Designing a minibinder against a GntR family regulator

The target was a DNA-binding transcriptional regulator of the GntR family, from Nocardiopsis. Its site centred on two helices and the turn between them, where a mostly nonpolar patch lay beside positively charged arginines.

Target sequence: MANTPEQPYLKVLNALRSAVDSGSLSPGDKYPSINELVKEHGVAPTTARRALTKLQEAGIAEPRHGIGWFVTVPPPPQATLEERVASLEVEVRELREQLDSRVS

Starting binder, 74 residues: SDDDDDDDAVVERLLRLYNKMLKADGPDDELEKAFKDLLQKYRGSARRIQRKLKRRVPPNDRDVVEALFKYYLS

Here is the predicted structure of the unmutated complex.
Amino acid sequence: MANTPEQPYLKVLNALRSAVDSGSLSPGDKYPSINELVKEHGVAPTTARRALTKLQEAGIAEPRHGIGWFVTVPPPPQATLEERVASLEVEVRELREQLDSRVS
Amino acid sequence: SDDDDDDDAVVERLLRLYNKMLKADGPDDELEKAFKDLLQKYRGSARRIQRKLKRRVPPNDRDVVEALFKYYLS
């Protein structure tokens, strides 16, 4: 099972995602510091930094100047593309009905 | 003065290595070794060099620089 040594940041990333998923870390909580991640996972500091960057790209981490990295919520899934399209279709239909009644 | 000129050259080399290490998709043993060797060569000035390097990186990276110095100079 130790057959993927080229992606050490994934170990850190997966541990942090699991903490968020389980509720051990909640939105607004601080992620472990770079030094703590280095000690906990035995990785170089740049590796720990890359894991946090991947969390930021996923929308669940945000750096705060001079303080650390914090758990954030991703964009709400309630407004999926399908839901947004449906909402726009309703708006377009309503606008057309309004235009038809005014012009006629 | 002479100390500032020596520091600036070392800081510039460290900054280039740091940026390359961030762009790598994983550990790059040559880059990490080069960074480590440079820090160890200038161990006597490490506190001053660390301070100057921290001013050159984004604020969110300053703790990474601190960790790198601790990691390689321990």

All structures and outcomes here were computed, and none was checked by experiment.

At the start, binder helix 4 laid V64, A67, L68 and Y71 around target P45. Binder D61 formed a salt bridge with target R49, while the backbone of binder A24 hydrogen-bonded to target R50. Each design was compared with its parent, the best binder up to that point.

The first design, L22→E/Y71→F, was predicted to bind worse. In binder helix 1, E22 made a backbone hydrogen bond to target R50, which leucine had only grazed. Binder F71 still lay against target V38, A44 and P45. The missing hydroxyl or the new charge may have been costly, but the contacts gave no clear reason.

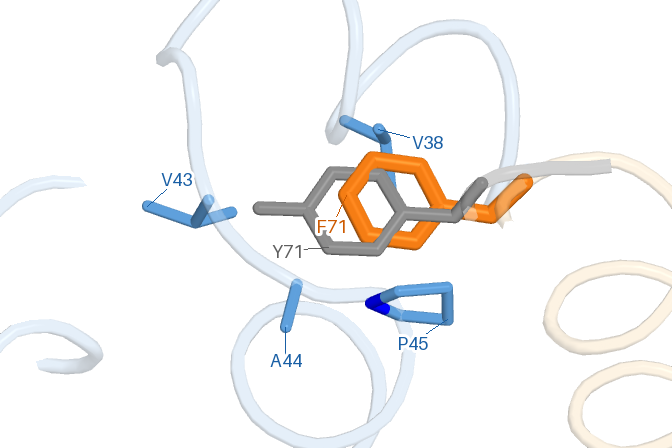
Binder Y71→F, with the old side chain in gray, the new one in orange, and target V38, V43, A44 and P45 in blue. Dashes in these pictures mark polar contacts in a single prediction; the description keeps to bonds found in a majority of the models.

Y18→Q/D25→E was expected to help, and this design became the parent. Binder position 18 gave up a faint contact with target T46, and loop residue 25 stayed at the fringe of target R50. Target I34 now met binder A67, while binder V64 lost its packing against target I34 and P45. These shifts did not readily explain the gain.

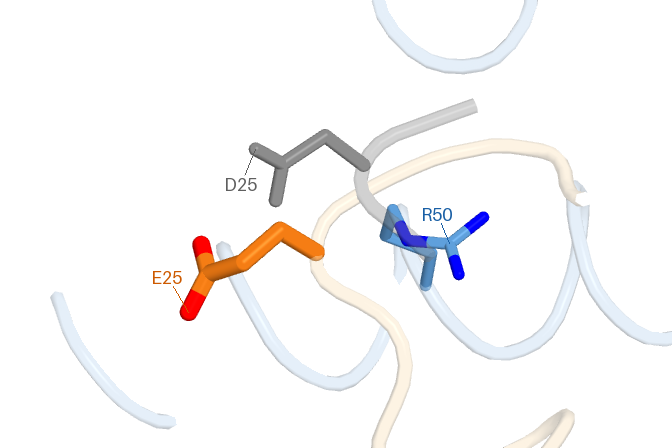
Binder D25→E beside target R50.

With V64→L/L68→M, the binder was predicted to bind better, and both replacements were carried forward. Valine had rested on target R49 alone, whereas the longer leucine also reached P45 and T46. Binder M68 kept leucine's contacts with target P45 and T46. Binder A67 added target N35, although binder E32 lost its hydrogen bond to target T46. Fuller nonpolar coverage plausibly outweighed that loss.

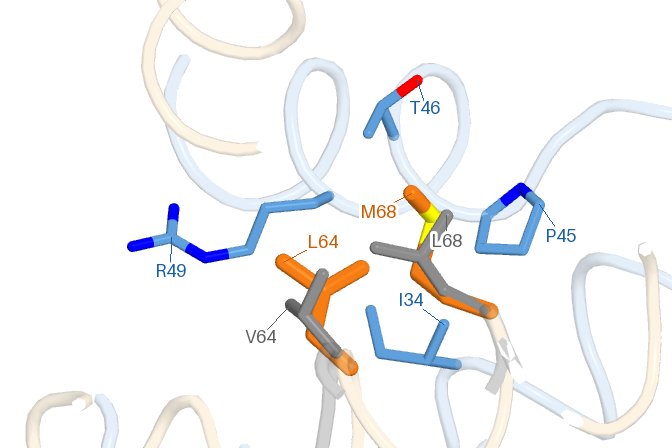
Binder V64→L/L68→M with target I34, P45, T46 and R49.

The loop replacements N60→R/D61→E were expected to hurt. Binder N60 had leaned on target P63; arginine instead made a backbone hydrogen bond to target R49 and brought its own positive charge close. Binder E61, though still acidic, lost the salt bridge to that arginine. The charge pairing probably suffered on both counts.

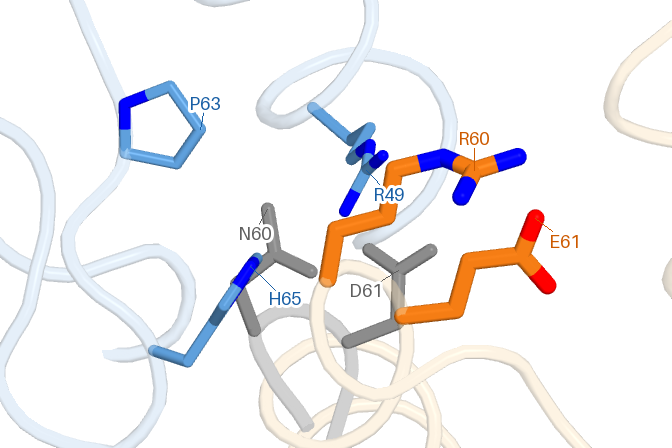
Binder N60→R/D61→E with target R49, P63 and H65.

K20→A/G26→E left predicted binding about the same, so the parent was kept. Binder position 20 had no lasting contact with either side chain, and position 26 merely went from brushing target R50 to brushing Q7. Both appeared peripheral.

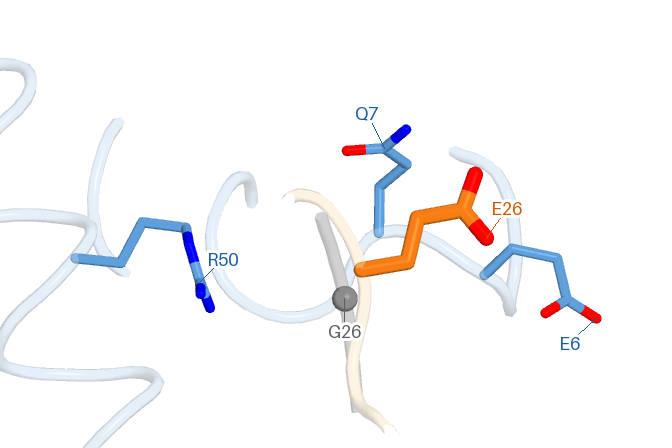
Binder G26→E with target E6, Q7 and R50.

K23→E/Y72→P was predicted to bind far worse. Binder K23 and Y72 had only skimmed target R50 and A44, respectively, yet the new design could not be placed reliably on the target. Proline lacks the backbone hydrogen that a helix needs, so it may have disturbed helix 4 beside binder Y71, though the charge reversal could also have contributed.

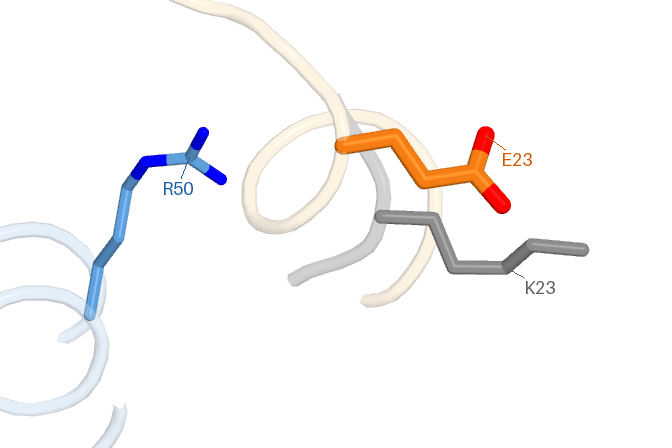
Binder K23→E shown with target R50.

A67→M/Y71→F was expected to hurt greatly. Binder M67 met target I34, N35 and P45, just as alanine had, while F71 lost the contact with target V43 that tyrosine made in this parent. A long side chain may fit poorly where a methyl group already reaches the target, even when its neighbours stay the same.

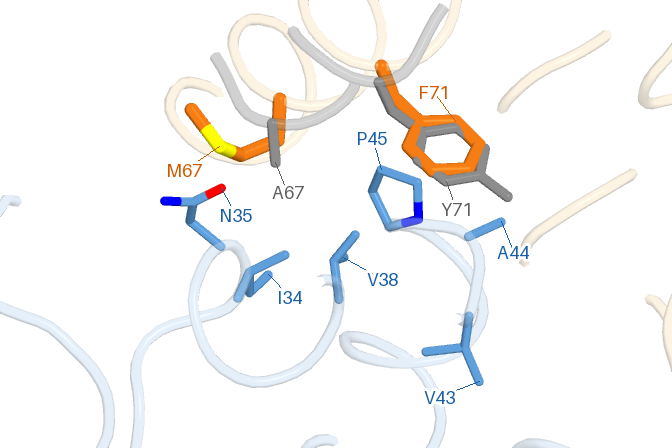
Binder A67→M/Y71→F with target I34, N35, V38, V43, A44 and P45.

For G26→F/L64→R, the prediction was much worse binding. Binder F26 gained packing against target Q7. Binder R64, however, lost leucine's contact with target T46 and put a positive charge near target R49, and binder A67 came away from target I34 and N35. Repulsion between the arginines was a likely contributor.

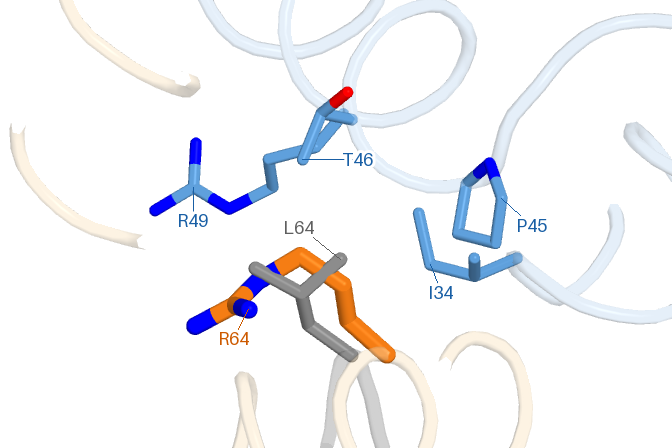
Binder L64→R among target I34, P45, T46 and R49.

The design with E25→K/A67→L was predicted to bind far worse. Binder position 25 stayed marginal to target Q7 and R50, L67 kept alanine's neighbours, and binder N60 shifted from target P63 to H65. Crowding at 67 was again plausible, but so was a penalty for placing lysine near a positively charged surface.

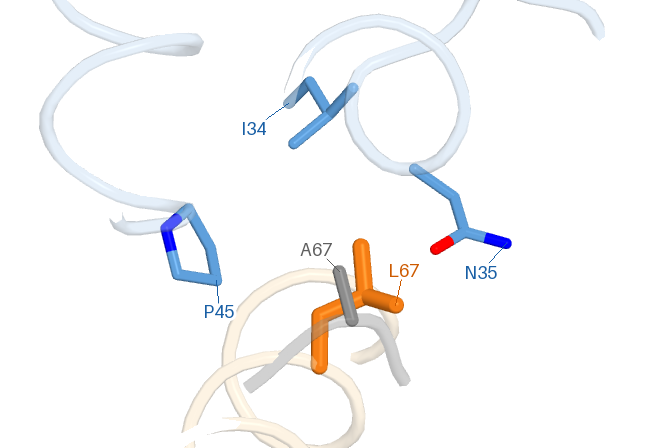
Binder A67→L with target I34, N35 and P45.

P59→Y/Y71→A was expected to hurt badly. Binder position 59 rested on target H65 before and after. Binder Y71 had spanned target V38, V43, A44 and P45, whereas alanine reached only P45. Removing the ring probably left much of this nonpolar patch uncovered.

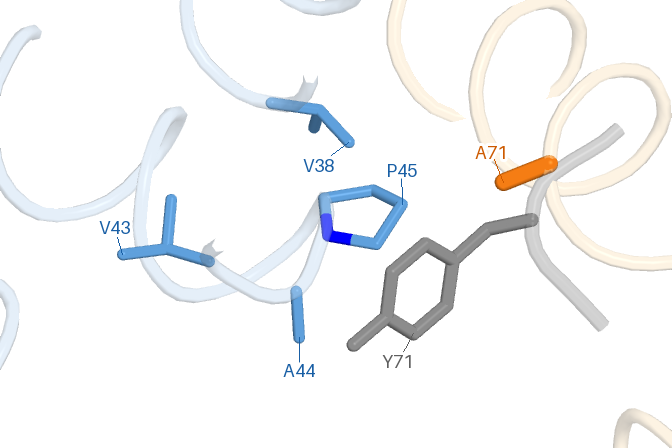
Binder Y71→A with target V38, V43, A44 and P45.

Much worse binding was predicted for L22→G/Y72→R, and no dependable arrangement of the complex emerged. In the parent, binder L22 lay against target T46 and R49 and made a backbone hydrogen bond to R50, while binder Y72 hardly met the target. Glycine removes the packing side chain and tends to loosen helices. Alternatively, Y72 may have supported the binder's own fold, since both designs that replaced it could not be placed.

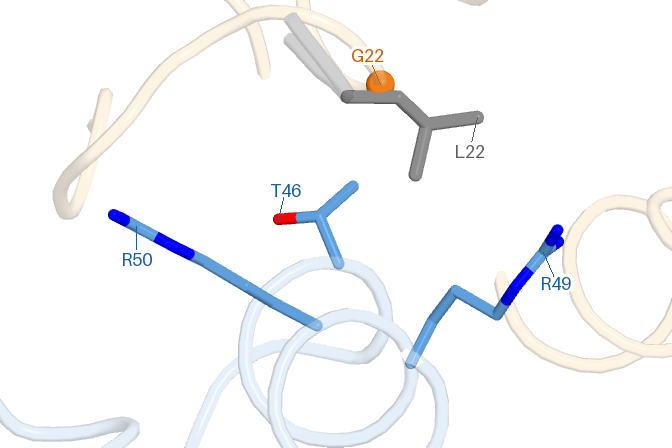
Binder L22→G shown with target T46, R49 and R50.

L22→K/A67→E was expected to hurt severely. Binder K22 kept the backbone bond to target R50 but lost leucine's packing on T46 and R49. Binder E67 set a larger, charged group against target I34, N35 and P45, where shedding water was probably costly. A new salt bridge from binder E25 to target R50 did not compensate.

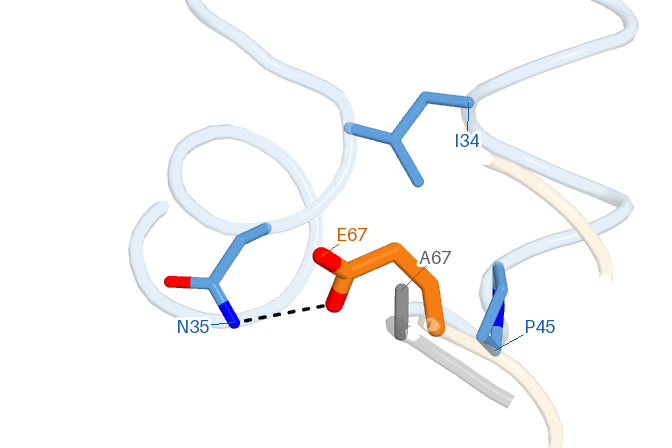
Binder A67→E with target I34, N35 and P45.

K23→S/A24→I made no appreciable difference to predicted binding and was not retained. Binder position 23 stayed at the edge of target R50, I24 preserved the backbone hydrogen bond to it, and binder E25 added another. A bond made through the backbone can survive a considerable change of side chain.

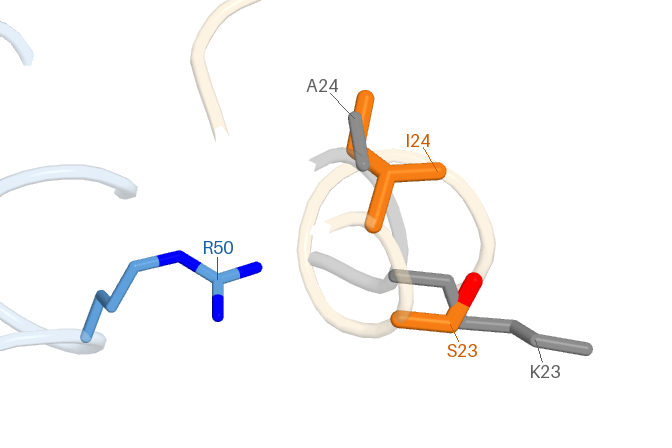
Binder K23→S/A24→I beside target R50.

A24→E/L64→S was predicted to bind far worse, and the binder sat differently on the target. The backbone bond from binder position 24 moved from target R50 to R49. Binder S64 hydrogen-bonded to the backbone of target V43, in place of leucine's packing on P45, T46 and R49. A small polar residue may have been unable to anchor helix 4 in its former position.

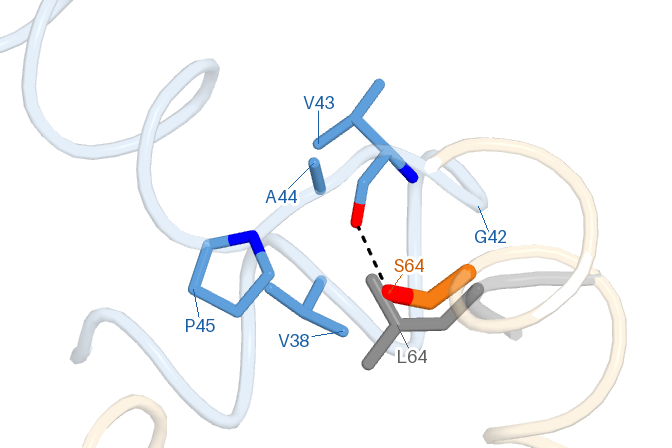
Binder L64→S, with the old binder laid onto the new pose, near target V38, G42, V43, A44 and P45.

P27→N/A67→G was expected to hurt a great deal. Binder position 27 lost its packing against target P8. Without alanine's methyl group, binder position 67 lost target I34 and N35 and scarcely reached P45. Glycine therefore seemed too small or too flexible here, although the loss of proline may have shared the blame.

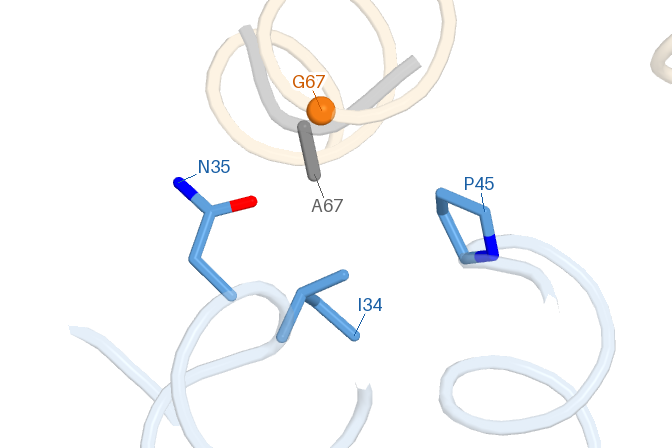
Binder A67→G with target I34, N35 and P45.

With A24→N/Y71→F, the binder was predicted to bind worse. Binder N24 no longer made the backbone bond to target R50, F71 lost target V43, and binder A67 lost target N35. The result was consistent with a role for the tyrosine hydroxyl, but the loop change could equally have accounted for it.

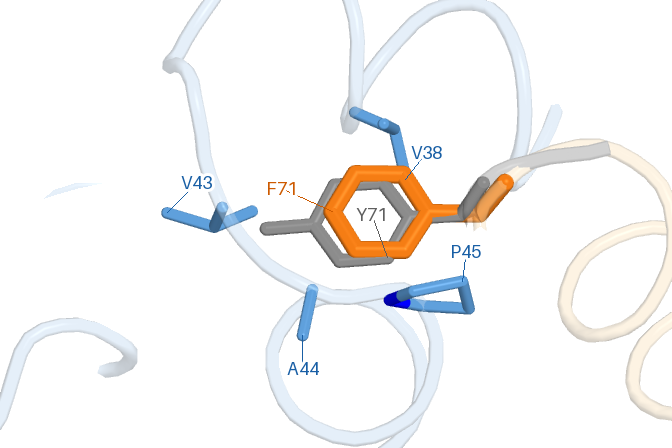
Binder Y71→F with target V38, V43, A44 and P45.

L22→E/A24→Q was expected to hurt. Binder E22 formed a salt bridge with target R49, but gave up leucine's packing and its backbone bond to target R50. Binder Q24 also lost its bond to R50. The added charge pair apparently could not repay those losses.

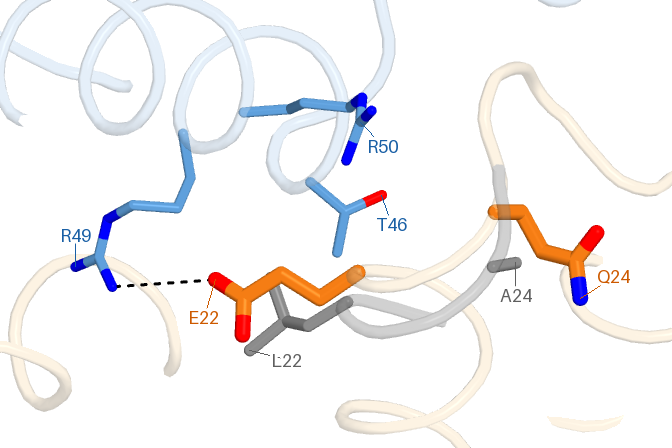
Binder L22→E/A24→Q with target T46, R49 and R50.

The best design overall carried Y18→Q/D25→E/V64→L/L68→M. It was predicted to bind far better than the starting binder, and its interface was modelled with confidence.

Final sequence: SDDDDDDDAVVERLLRLQNKMLKAEGPDDELEKAFKDLLQKYRGSARRIQRKLKRRVPPNDRDLVEAMFKYYLS

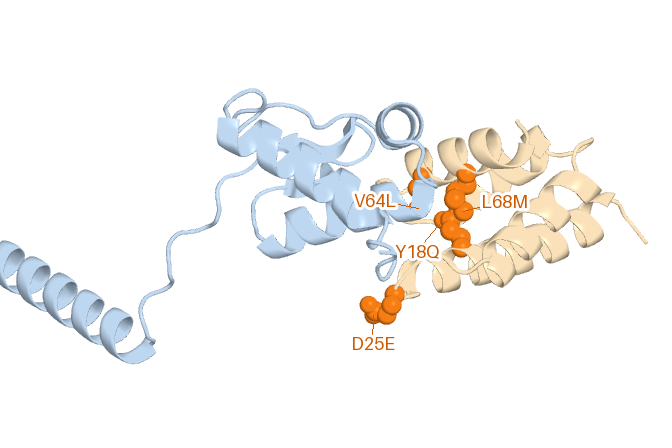
The whole final complex, with the target in pale blue, the binder in pale orange, and side chains that differ from the start as orange spheres.

Because replacements came in pairs, the preferences of single positions remained inferences. The predictions favored a closely fitted, largely nonpolar face on binder helix 4 around target P45. It comprised leucine at 64 and methionine at 68, both also reaching target T46, a small alanine at 67 against target I34 and N35, and tyrosine at 71 across target V38, V43 and A44. Beside this face, they favored binder L22 against target T46 and R49, binder D61 paired with target R49, and backbone hydrogen bonds from binder positions 22 and 24 to target R50.

On the binder, the predictions disfavored designs with larger residues or glycine at 67, arginine or serine at 64, charged residues or glycine at 22, or a replacement for tyrosine at 71 or 72. They also went against positive charge near target R49, and against new salt bridges gained at the expense of packing and backbone hydrogen bonds.